Client: This site on signal peptidase I, from Gammaproteobacteria, mixes aromatic rings with polar loops and charged side chains. How does a nanobody cover the rings while satisfying the polar groups beside them?

The target is: MGLLAAIMLAVYLANPFGTASLDPRARLLGVALYKIPSRSMEPTLQQGDFILANAARYAFADPQVGDLVVFRFPPQRSIAYVKRIAGIPGDRVRIDGGRLYVNERPVTEPYLAQQALRQPESLRMAERTVPAGQYFMLGDNRDNSNDSRYWGYVPRADLVGRVFAVWYAEDTRRIGSVR

The starting nanobody is: QVQLVESGGGLVQAGGSLRLSCAASGLTFSTRFTAWFRRAPGKEREFVAAISPGGGNTYYADSVKGRFTISRDHAKNTVSLQMNSLRPEDTAVYYCAASDPAELPRLQRPSDYDYWGQGTRVTVSA

Here is the predicted structure of the unmutated complex.
Amino acid sequence: MGLLAAIMLAVYLANPFGTASLDPRARLLGVALYKIPSRSMEPTLQQGDFILANAARYAFADPQVGDLVVFRFPPQRSIAYVKRIAGIPGDRVRIDGGRLYVNERPVTEPYLAQQALRQPESLRMAERTVPAGQYFMLGDNRDNSNDSRYWGYVPRADLVGRVFAVWYAEDTRRIGSVR
Amino acid sequence: QVQLVESGGGLVQAGGSLRLSCAASGLTFSTRFTAWFRRAPGKEREFVAAISPGGGNTYYADSVKGRFTISRDHAKNTVSLQMNSLRPEDTAVYYCAASDPAELPRLQRPSDYDYWGQGTRVTVSA
Repeated sequence: MGLLAAIMLAVYLANPFGTASLDPRARLLGVALYKIPSRSMEPTLQQGDFILANAARYAFADPQVGDLVVFRFPPQRSIAYVKRIAGIPGDRVRIDGGRLYVNERPVTEPYLAQQALRQPESLRMAERTVPAGQYFMLGDNRDNSNDSRYWGYVPRADLVGRVFAVWYAEDTRRIGSVR
Repeated sequence: QVQLVESGGGLVQAGGSLRLSCAASGLTFSTRFTAWFRRAPGKEREFVAAISPGGGNTYYADSVKGRFTISRDHAKNTVSLQMNSLRPEDTAVYYCAASDPAELPRLQRPSDYDYWGQGTRVTVSA
């Protein structure tokens, strides 16, 4: 069985999906599985949720504003984060009155409707231009997210994949597609 | 094993200055929020100052704004608190604290910080 194993190792090392994950399921099958450890993506994802991410997605399509992504945390790449893309390369991103603007157009953020935003950085952020090859991340739980507002941008090479489903949740009504 | 070690405390006259330093082993300050808290005898810990992982955001309690400056030395993996125009009411044990990188702490809540130093005593004489 040396030929099949050699082929699988070669594909793993080549990483044709370009995922930041080192997990063979992500590199060979394009599927990444994670347990959500934090509240930073409430109400979209709850602490303890188990999620599925498409680790092949970004080999075939560019990341877009609004994507839920798993990525390696650039200051310490051993840590995986889940956030929502709020800006892609070249975008001008700002927050005013608690509302996200990208290239001067307001972004619809329904997950904020039930939040009473209080943090200064949730209410107002001066315009930033997203560098080439990098992404600006925000948590859906805006007041309780350690995200790009505080630590900067995520290079494309650090993206693992796009989150598309919750496959386990304590409240079973939350199992299913997620956007 | 994570350890935070504060230094630089001591006795100083009112109006004087001190610089506290916090050195870490087992963690990197640039990945997380770092804060200084203080506890006067018989009181609860109170927030003094915090700095964001990127260093671009600094936060201060109203009682110390304009007098204290939090800063970080990335190369030495240390966080410092420059304390100027000290007053007798600044007398306390000062603690360095660091958050978990996964969460944004509510900066003024000690329970939102996961790692703590032993404290360094600052005494300001009248």

Consultant: A ranked series of variants offers clues. All structures and outcomes are computed, not measured, and may be mistaken. Numbering runs sequentially along each chain, not by an antibody scheme.

Client: The binder's Leu104, in CDR3, rests against the target's Asn144, Ser145, Asn146 and Tyr150. Does aspartate in place of Leu104 leave binding intact?

Consultant: No, it is predicted to impair binding, and no reliable pose emerges. Perhaps nothing in this design makes up for the lost leucine packing.

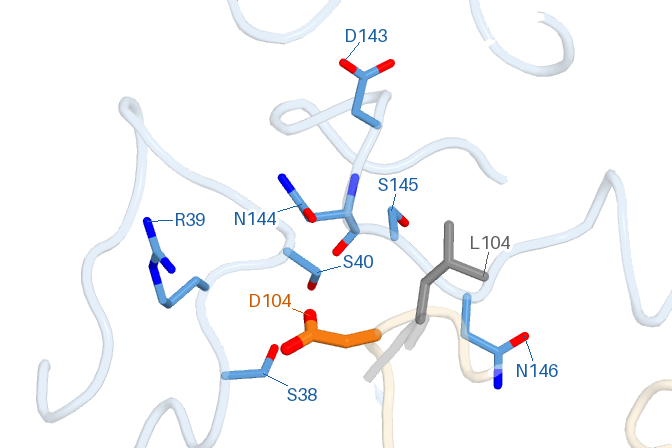
Aspartate (orange) in place of Leu104 (gray), with target residues in blue, including Asn144, Ser145 and Asn146. The close-ups each come from a single predicted structure, whose polar contacts are dashed; the text goes by what most predictions agree on, which may be fewer bonds.

Client: The binder's Asn57, in CDR2, grazes the target's Glu121, Arg149 and Tyr150. Does serine in place of both Asn57 and Leu104 hurt binding?

Consultant: No, predicted binding is essentially unchanged, and the start remains the best design so far. Ser57 has no lasting contact, while Ser104 hydrogen-bonds to the target's Asp143, Asn144 and Ser145. The binder shifts, gaining bonds to the target's Lys83 and Asn146 that may offset lost CDR2 contacts with its Tyr150.

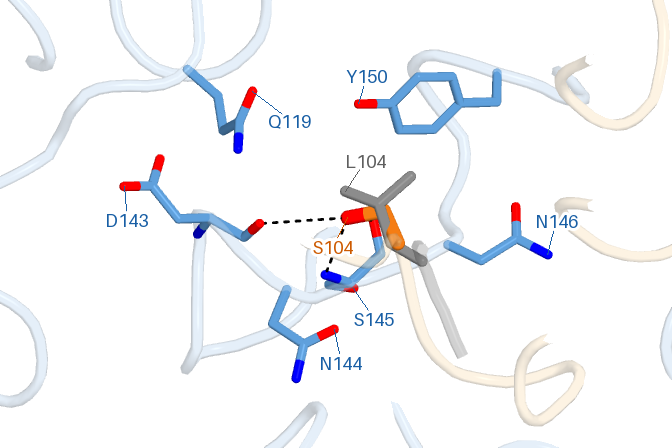
Serine in place of Leu104, with target residues including Asp143, Ser145 and Tyr150.

Client: The binder's Pro105, in CDR3, makes no consistent target contact. Is isoleucine in place of Pro105 harmful or helpful to the complex?

Consultant: Very harmful, by prediction, with no dependable pose. Contacts don't explain this, though proline's rigidity may support the loop in this sequence.

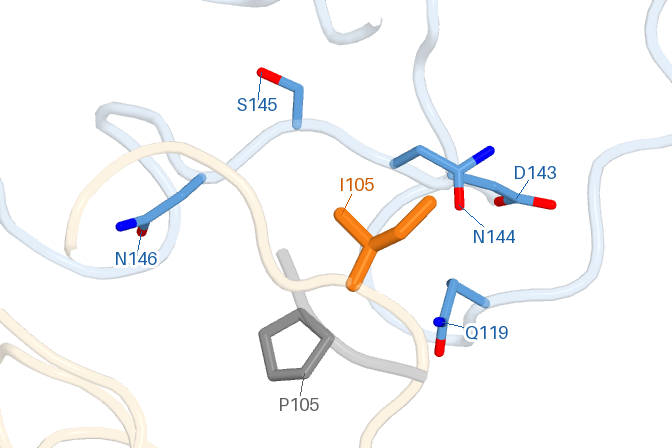
Isoleucine in place of Pro105, overlaid on the earlier pose, with the target's Gln119 and Asp143 through Asn146.

Client: The binder's Ala102, in CDR3, brushes the target's Ser38 and Tyr81. Does proline in place of Ala102, with threonine in place of Leu104, improve recognition?

Consultant: No, predicted recognition worsens and the pose is uncertain. Proline removes a backbone hydrogen-bond donor and threonine shortens a packing side chain, so either could be responsible.

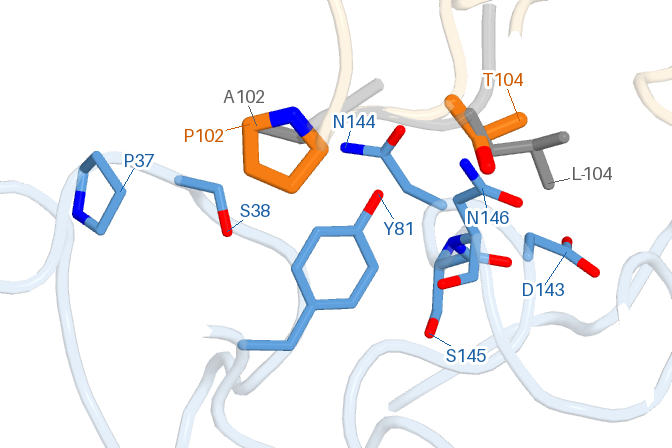
Proline in place of Ala102 and threonine in place of Leu104, with target residues including Ser38, Tyr81 and Asn146.

Client: In CDR2, Ser52 lies against the target's Tyr150, and Tyr59 packs and hydrogen-bonds with the target's Glu121. Would one anticipate weaker binding with glutamate in place of Ser52 and asparagine in place of Tyr59?

Consultant: Yes, much weaker binding is predicted, without a trustworthy pose. Glutamate may crowd the target's ring, or asparagine may fall short of its partner.

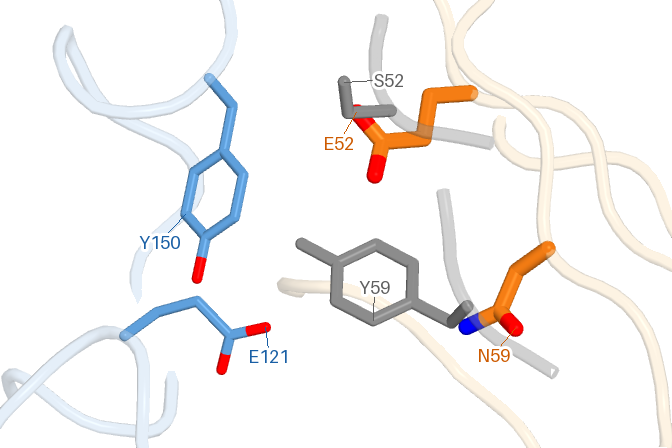
Glutamate in place of Ser52 and asparagine in place of Tyr59, with the target's Glu121 and Tyr150.

Client: Arg106, in CDR3, has no stable hold on the target. Does lysine in place of Arg106 leave binding intact?

Consultant: No, it impairs predicted binding despite keeping the charge. The pose is unresolved, and the contacts offer no explanation.

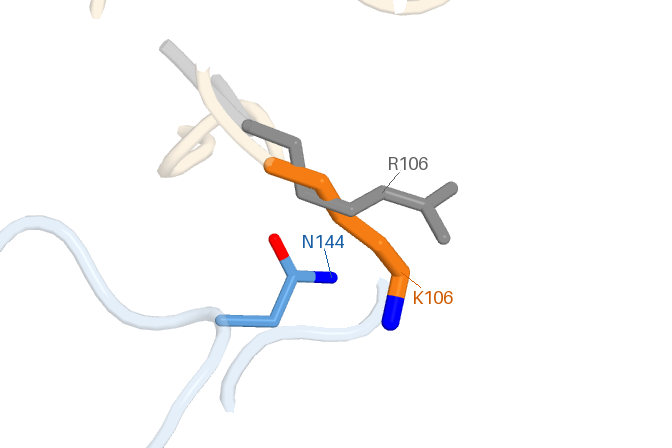
Lysine in place of Arg106, with the target's Asn144.

Client: Gln108, in CDR3, also lacks a regular partner. Does arginine in place of Gln108 hurt binding when paired with aspartate in place of Leu104, which gives up the leucine's packing?

Consultant: No, the pair is predicted to help greatly, and both mutations carry forward. The pose shifts, Arg108 forms a salt bridge with the target's Glu121, and Asp104 only skims the target's Asn144 through Asn146. Since aspartate alone ranks worse, the arginine's charge pairing probably drives the gain.

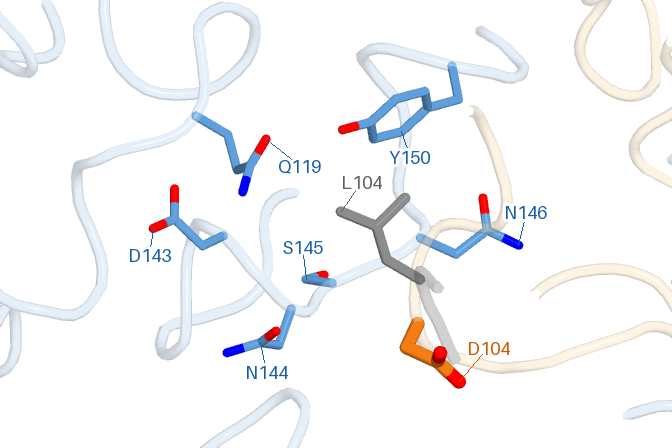
Aspartate in place of Leu104, with target residues including Asn144, Asn146 and Tyr150.

Client: In that design, CDR2's Pro53 sits against the target's Phe73 and Pro75. Is glycine in place of Pro53 harmful or helpful?

Consultant: Very harmful in the predictions, leaving no credible pose. Glycine probably sacrifices both nonpolar contact and loop stiffness.

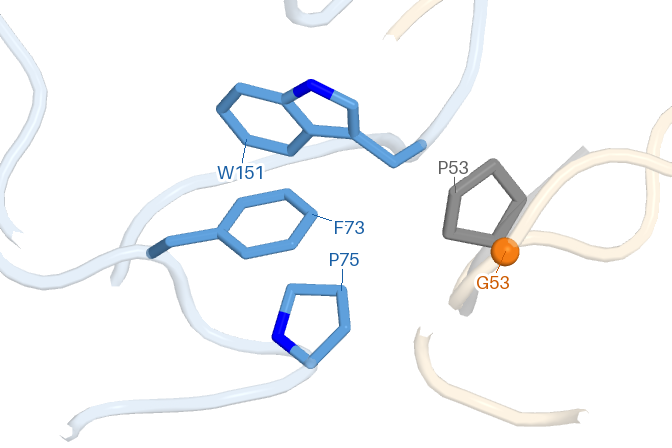
Glycine in place of Pro53, overlaid on the earlier pose, with the target's Phe73, Pro75 and Trp151.

Client: The binder's Asp104 only skims the target's Asn144 loop. Does glycine in place of Asp104 confer improved recognition?

Consultant: No, modelled recognition worsens. Glycine touches that loop and the target's Ser38 lightly. Some contacts appear elsewhere, but the binder's Ala102 loses its backbone bonds to the target's Tyr81 and Asn146. Extra flexibility may unsettle CDR3.

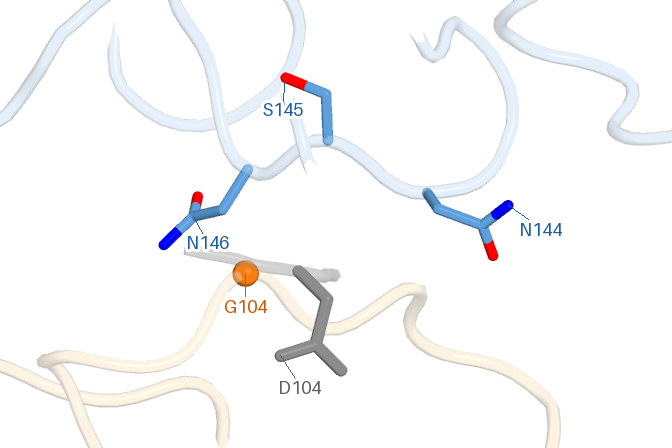
Glycine in place of Asp104, with the target's Asn144, Ser145 and Asn146.

Client: Would one anticipate weaker binding with isoleucine in place of Pro53, the binder's contact with the target's Phe73 and Pro75?

Consultant: Yes, far weaker binding is expected, and no clear pose forms. Taken with glycine, this suggests that proline's shape and backbone constraint matter more than greasiness alone.

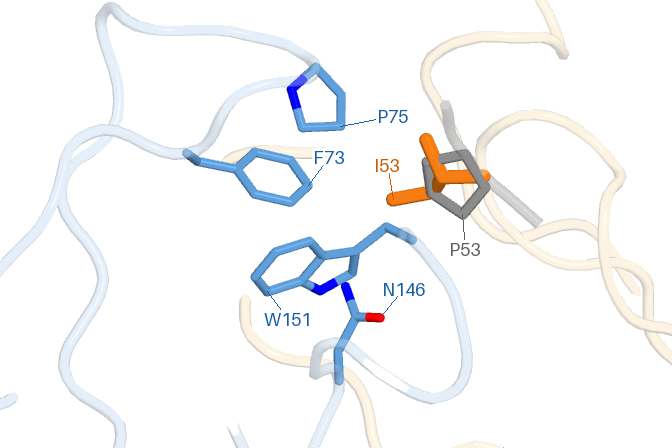
Isoleucine in place of Pro53, with the target's Phe73, Pro75, Asn146 and Trp151.

Client: Gly55, in CDR2, just reaches the target's Trp151. Does isoleucine in place of Gly55 leave binding intact?

Consultant: Yes, and it improves predicted binding, giving the best design so far. Ile55 packs against that tryptophan, and the binder's Thr31 gains a hydrogen bond to the target's Gln76. Covering more of the aromatic ring probably helps.

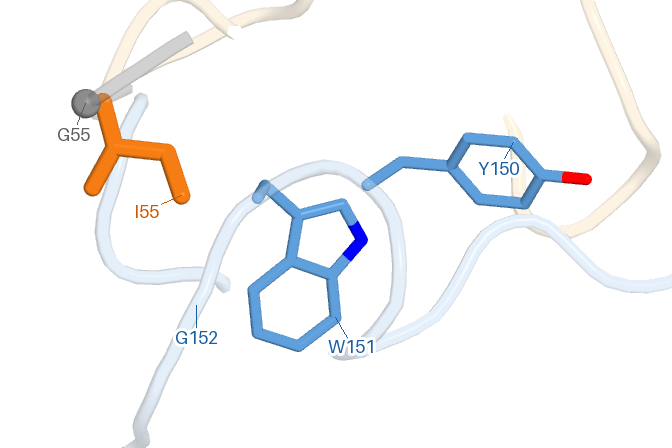
Isoleucine in place of Gly55, with the target's Tyr150, Trp151 and Gly152.

Client: In CDR3, Pro105 now grazes the target's Asn146, and Leu107 leans on the target's Tyr150. Does isoleucine in place of Pro105, with phenylalanine in place of Leu107, hurt binding?

Consultant: No, it is predicted to help, and both mutations are kept. Ile105 packs against the target's Asn146 and Phe107 against its Glu121 and Tyr150, a ring the binder's Ile55 now meets too. Fuller packing may explain the gain, but neither mutation can be credited alone. Ile105 ranks far worse in the starting sequence, so its surroundings seem to matter.

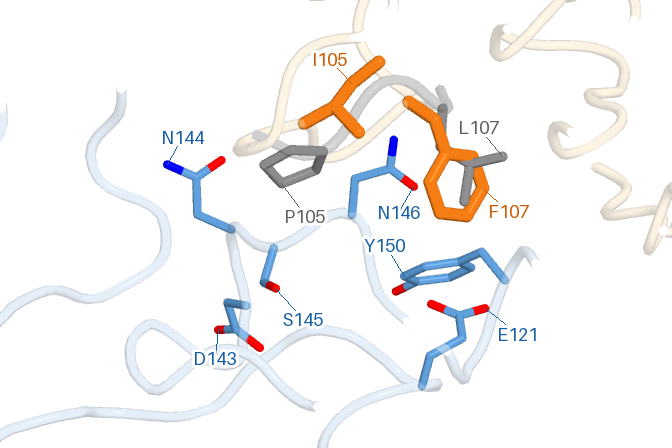
Isoleucine in place of Pro105 and phenylalanine in place of Leu107, with target residues including Glu121, Asn146 and Tyr150.

Client: The binder's Ile55 lies on the target's Tyr150 and Trp151. Is glutamate in place of Ile55 harmful or helpful?

Consultant: Neither; the prediction is roughly neutral, and isoleucine stays. Glu55 packs against the target's Trp151 and Gly152 and forms a salt bridge with its Arg128. Charge pairing plausibly compensates for reduced nonpolar contact.

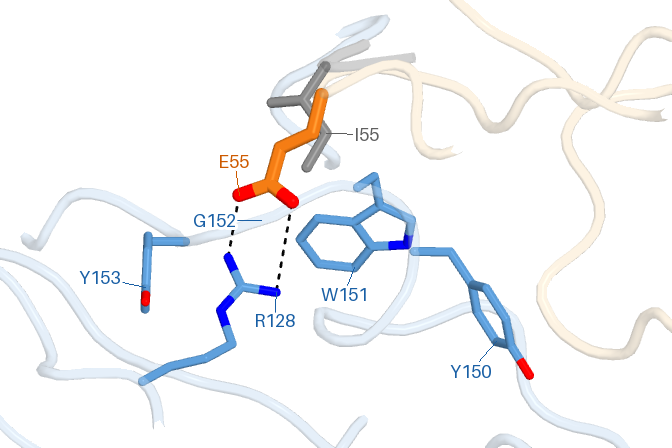
Glutamate in place of Ile55, with target residues including Arg128, Trp151 and Gly152.

Client: The binder's Tyr59 rests on the target's Glu121 and Tyr150. Glu103, in CDR3, hydrogen-bonds to the target's Tyr34, Ser38, Val82, Lys83 and Asn146, and packs against its Pro37 and Tyr81. Does glutamate in place of Tyr59, with arginine in place of Glu103, improve recognition?

Consultant: No, predicted recognition worsens sharply. Glu59 puts negative charge beside the target's Glu121, and Arg103 finds no steady partner. Repulsion and the lost hydrogen-bond network could both contribute, in unknown shares.

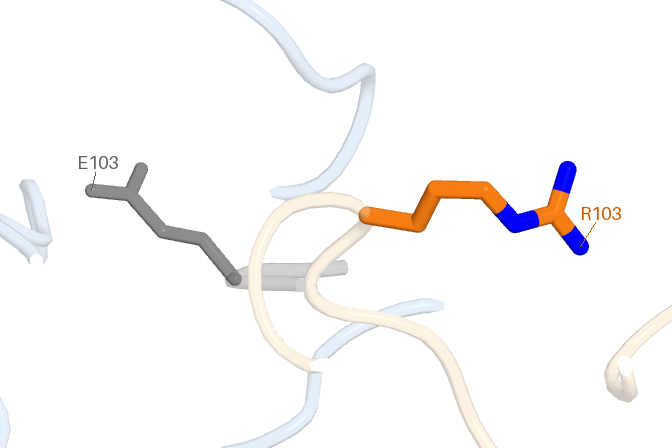
Arginine in place of Glu103, with the earlier binder overlaid on the new pose and no target residue close enough to draw.

Client: The binder's Ser52 packs against the target's Tyr150 and hydrogen-bonds to its backbone, while the binder's Phe107 meets the target's Tyr150 and Glu121. Would one anticipate weaker binding with isoleucine in place of Ser52 and arginine in place of Phe107?

Consultant: Yes, much weaker binding is predicted. Ile52 keeps the packing but lacks the hydrogen bond, and Arg107 makes no lasting contact. The binder's Thr31 and Phe33 also lose the target's Gln76 and Tyr150, respectively. Either mutation could loosen the grip around that tyrosine.

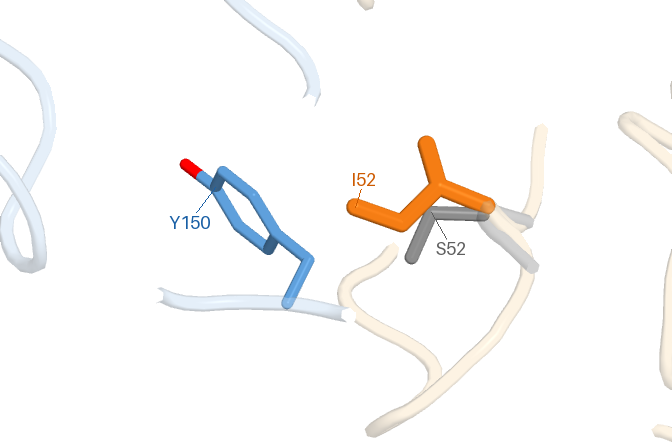
Isoleucine in place of Ser52, with the earlier binder overlaid on the new pose and the target's Tyr150.

Client: Which design ranks best overall?

Consultant: The one carrying Ile55, Asp104, Ile105, Phe107 and Arg108. It is predicted to bind far better than the start, with a confidently modelled interface.

Its sequence is: QVQLVESGGGLVQAGGSLRLSCAASGLTFSTRFTAWFRRAPGKEREFVAAISPGIGNTYYADSVKGRFTISRDHAKNTVSLQMNSLRPEDTAVYYCAASDPAEDIRFRRPSDYDYWGQGTRVTVSA

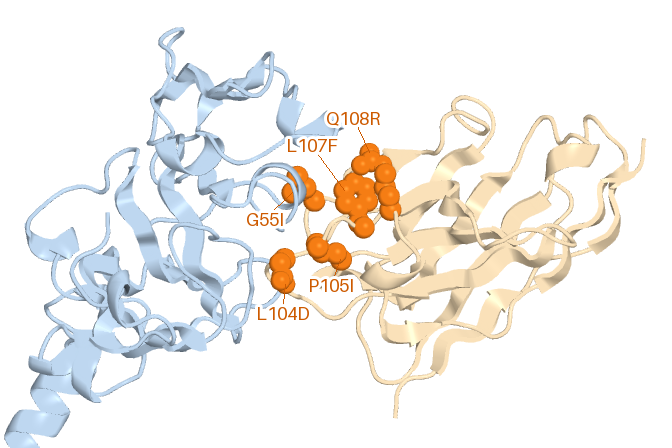
The whole final complex, with the target pale blue, the binder pale orange and side chains differing from the start as orange spheres.

Client: What does this target want from a binder?

Consultant: The predictions favor packing around the target's Tyr150 and Trp151, supplied by the binder's aromatic Phe33, Tyr59 and Phe107, a rigid Pro53, and a substantial side chain at 55, either isoleucine or glutamate. A small hydrogen-bond donor appears to suit binder position 52.

In CDR3, they favor glutamate at 103 for its hydrogen-bond network and arginine at 108 to pair with the target's Glu121. Aspartate at 104 and isoleucine at 105 fit alongside the other retained mutations, but neither helps the start alone.

They argue against glycine or isoleucine at binder position 53, glycine at 104 and lysine at 106. With less certainty, because these mutations come in pairs, they also disfavor bulk at 52, arginine at 103 or 107, and negative charge at 59 facing the target's Glu121.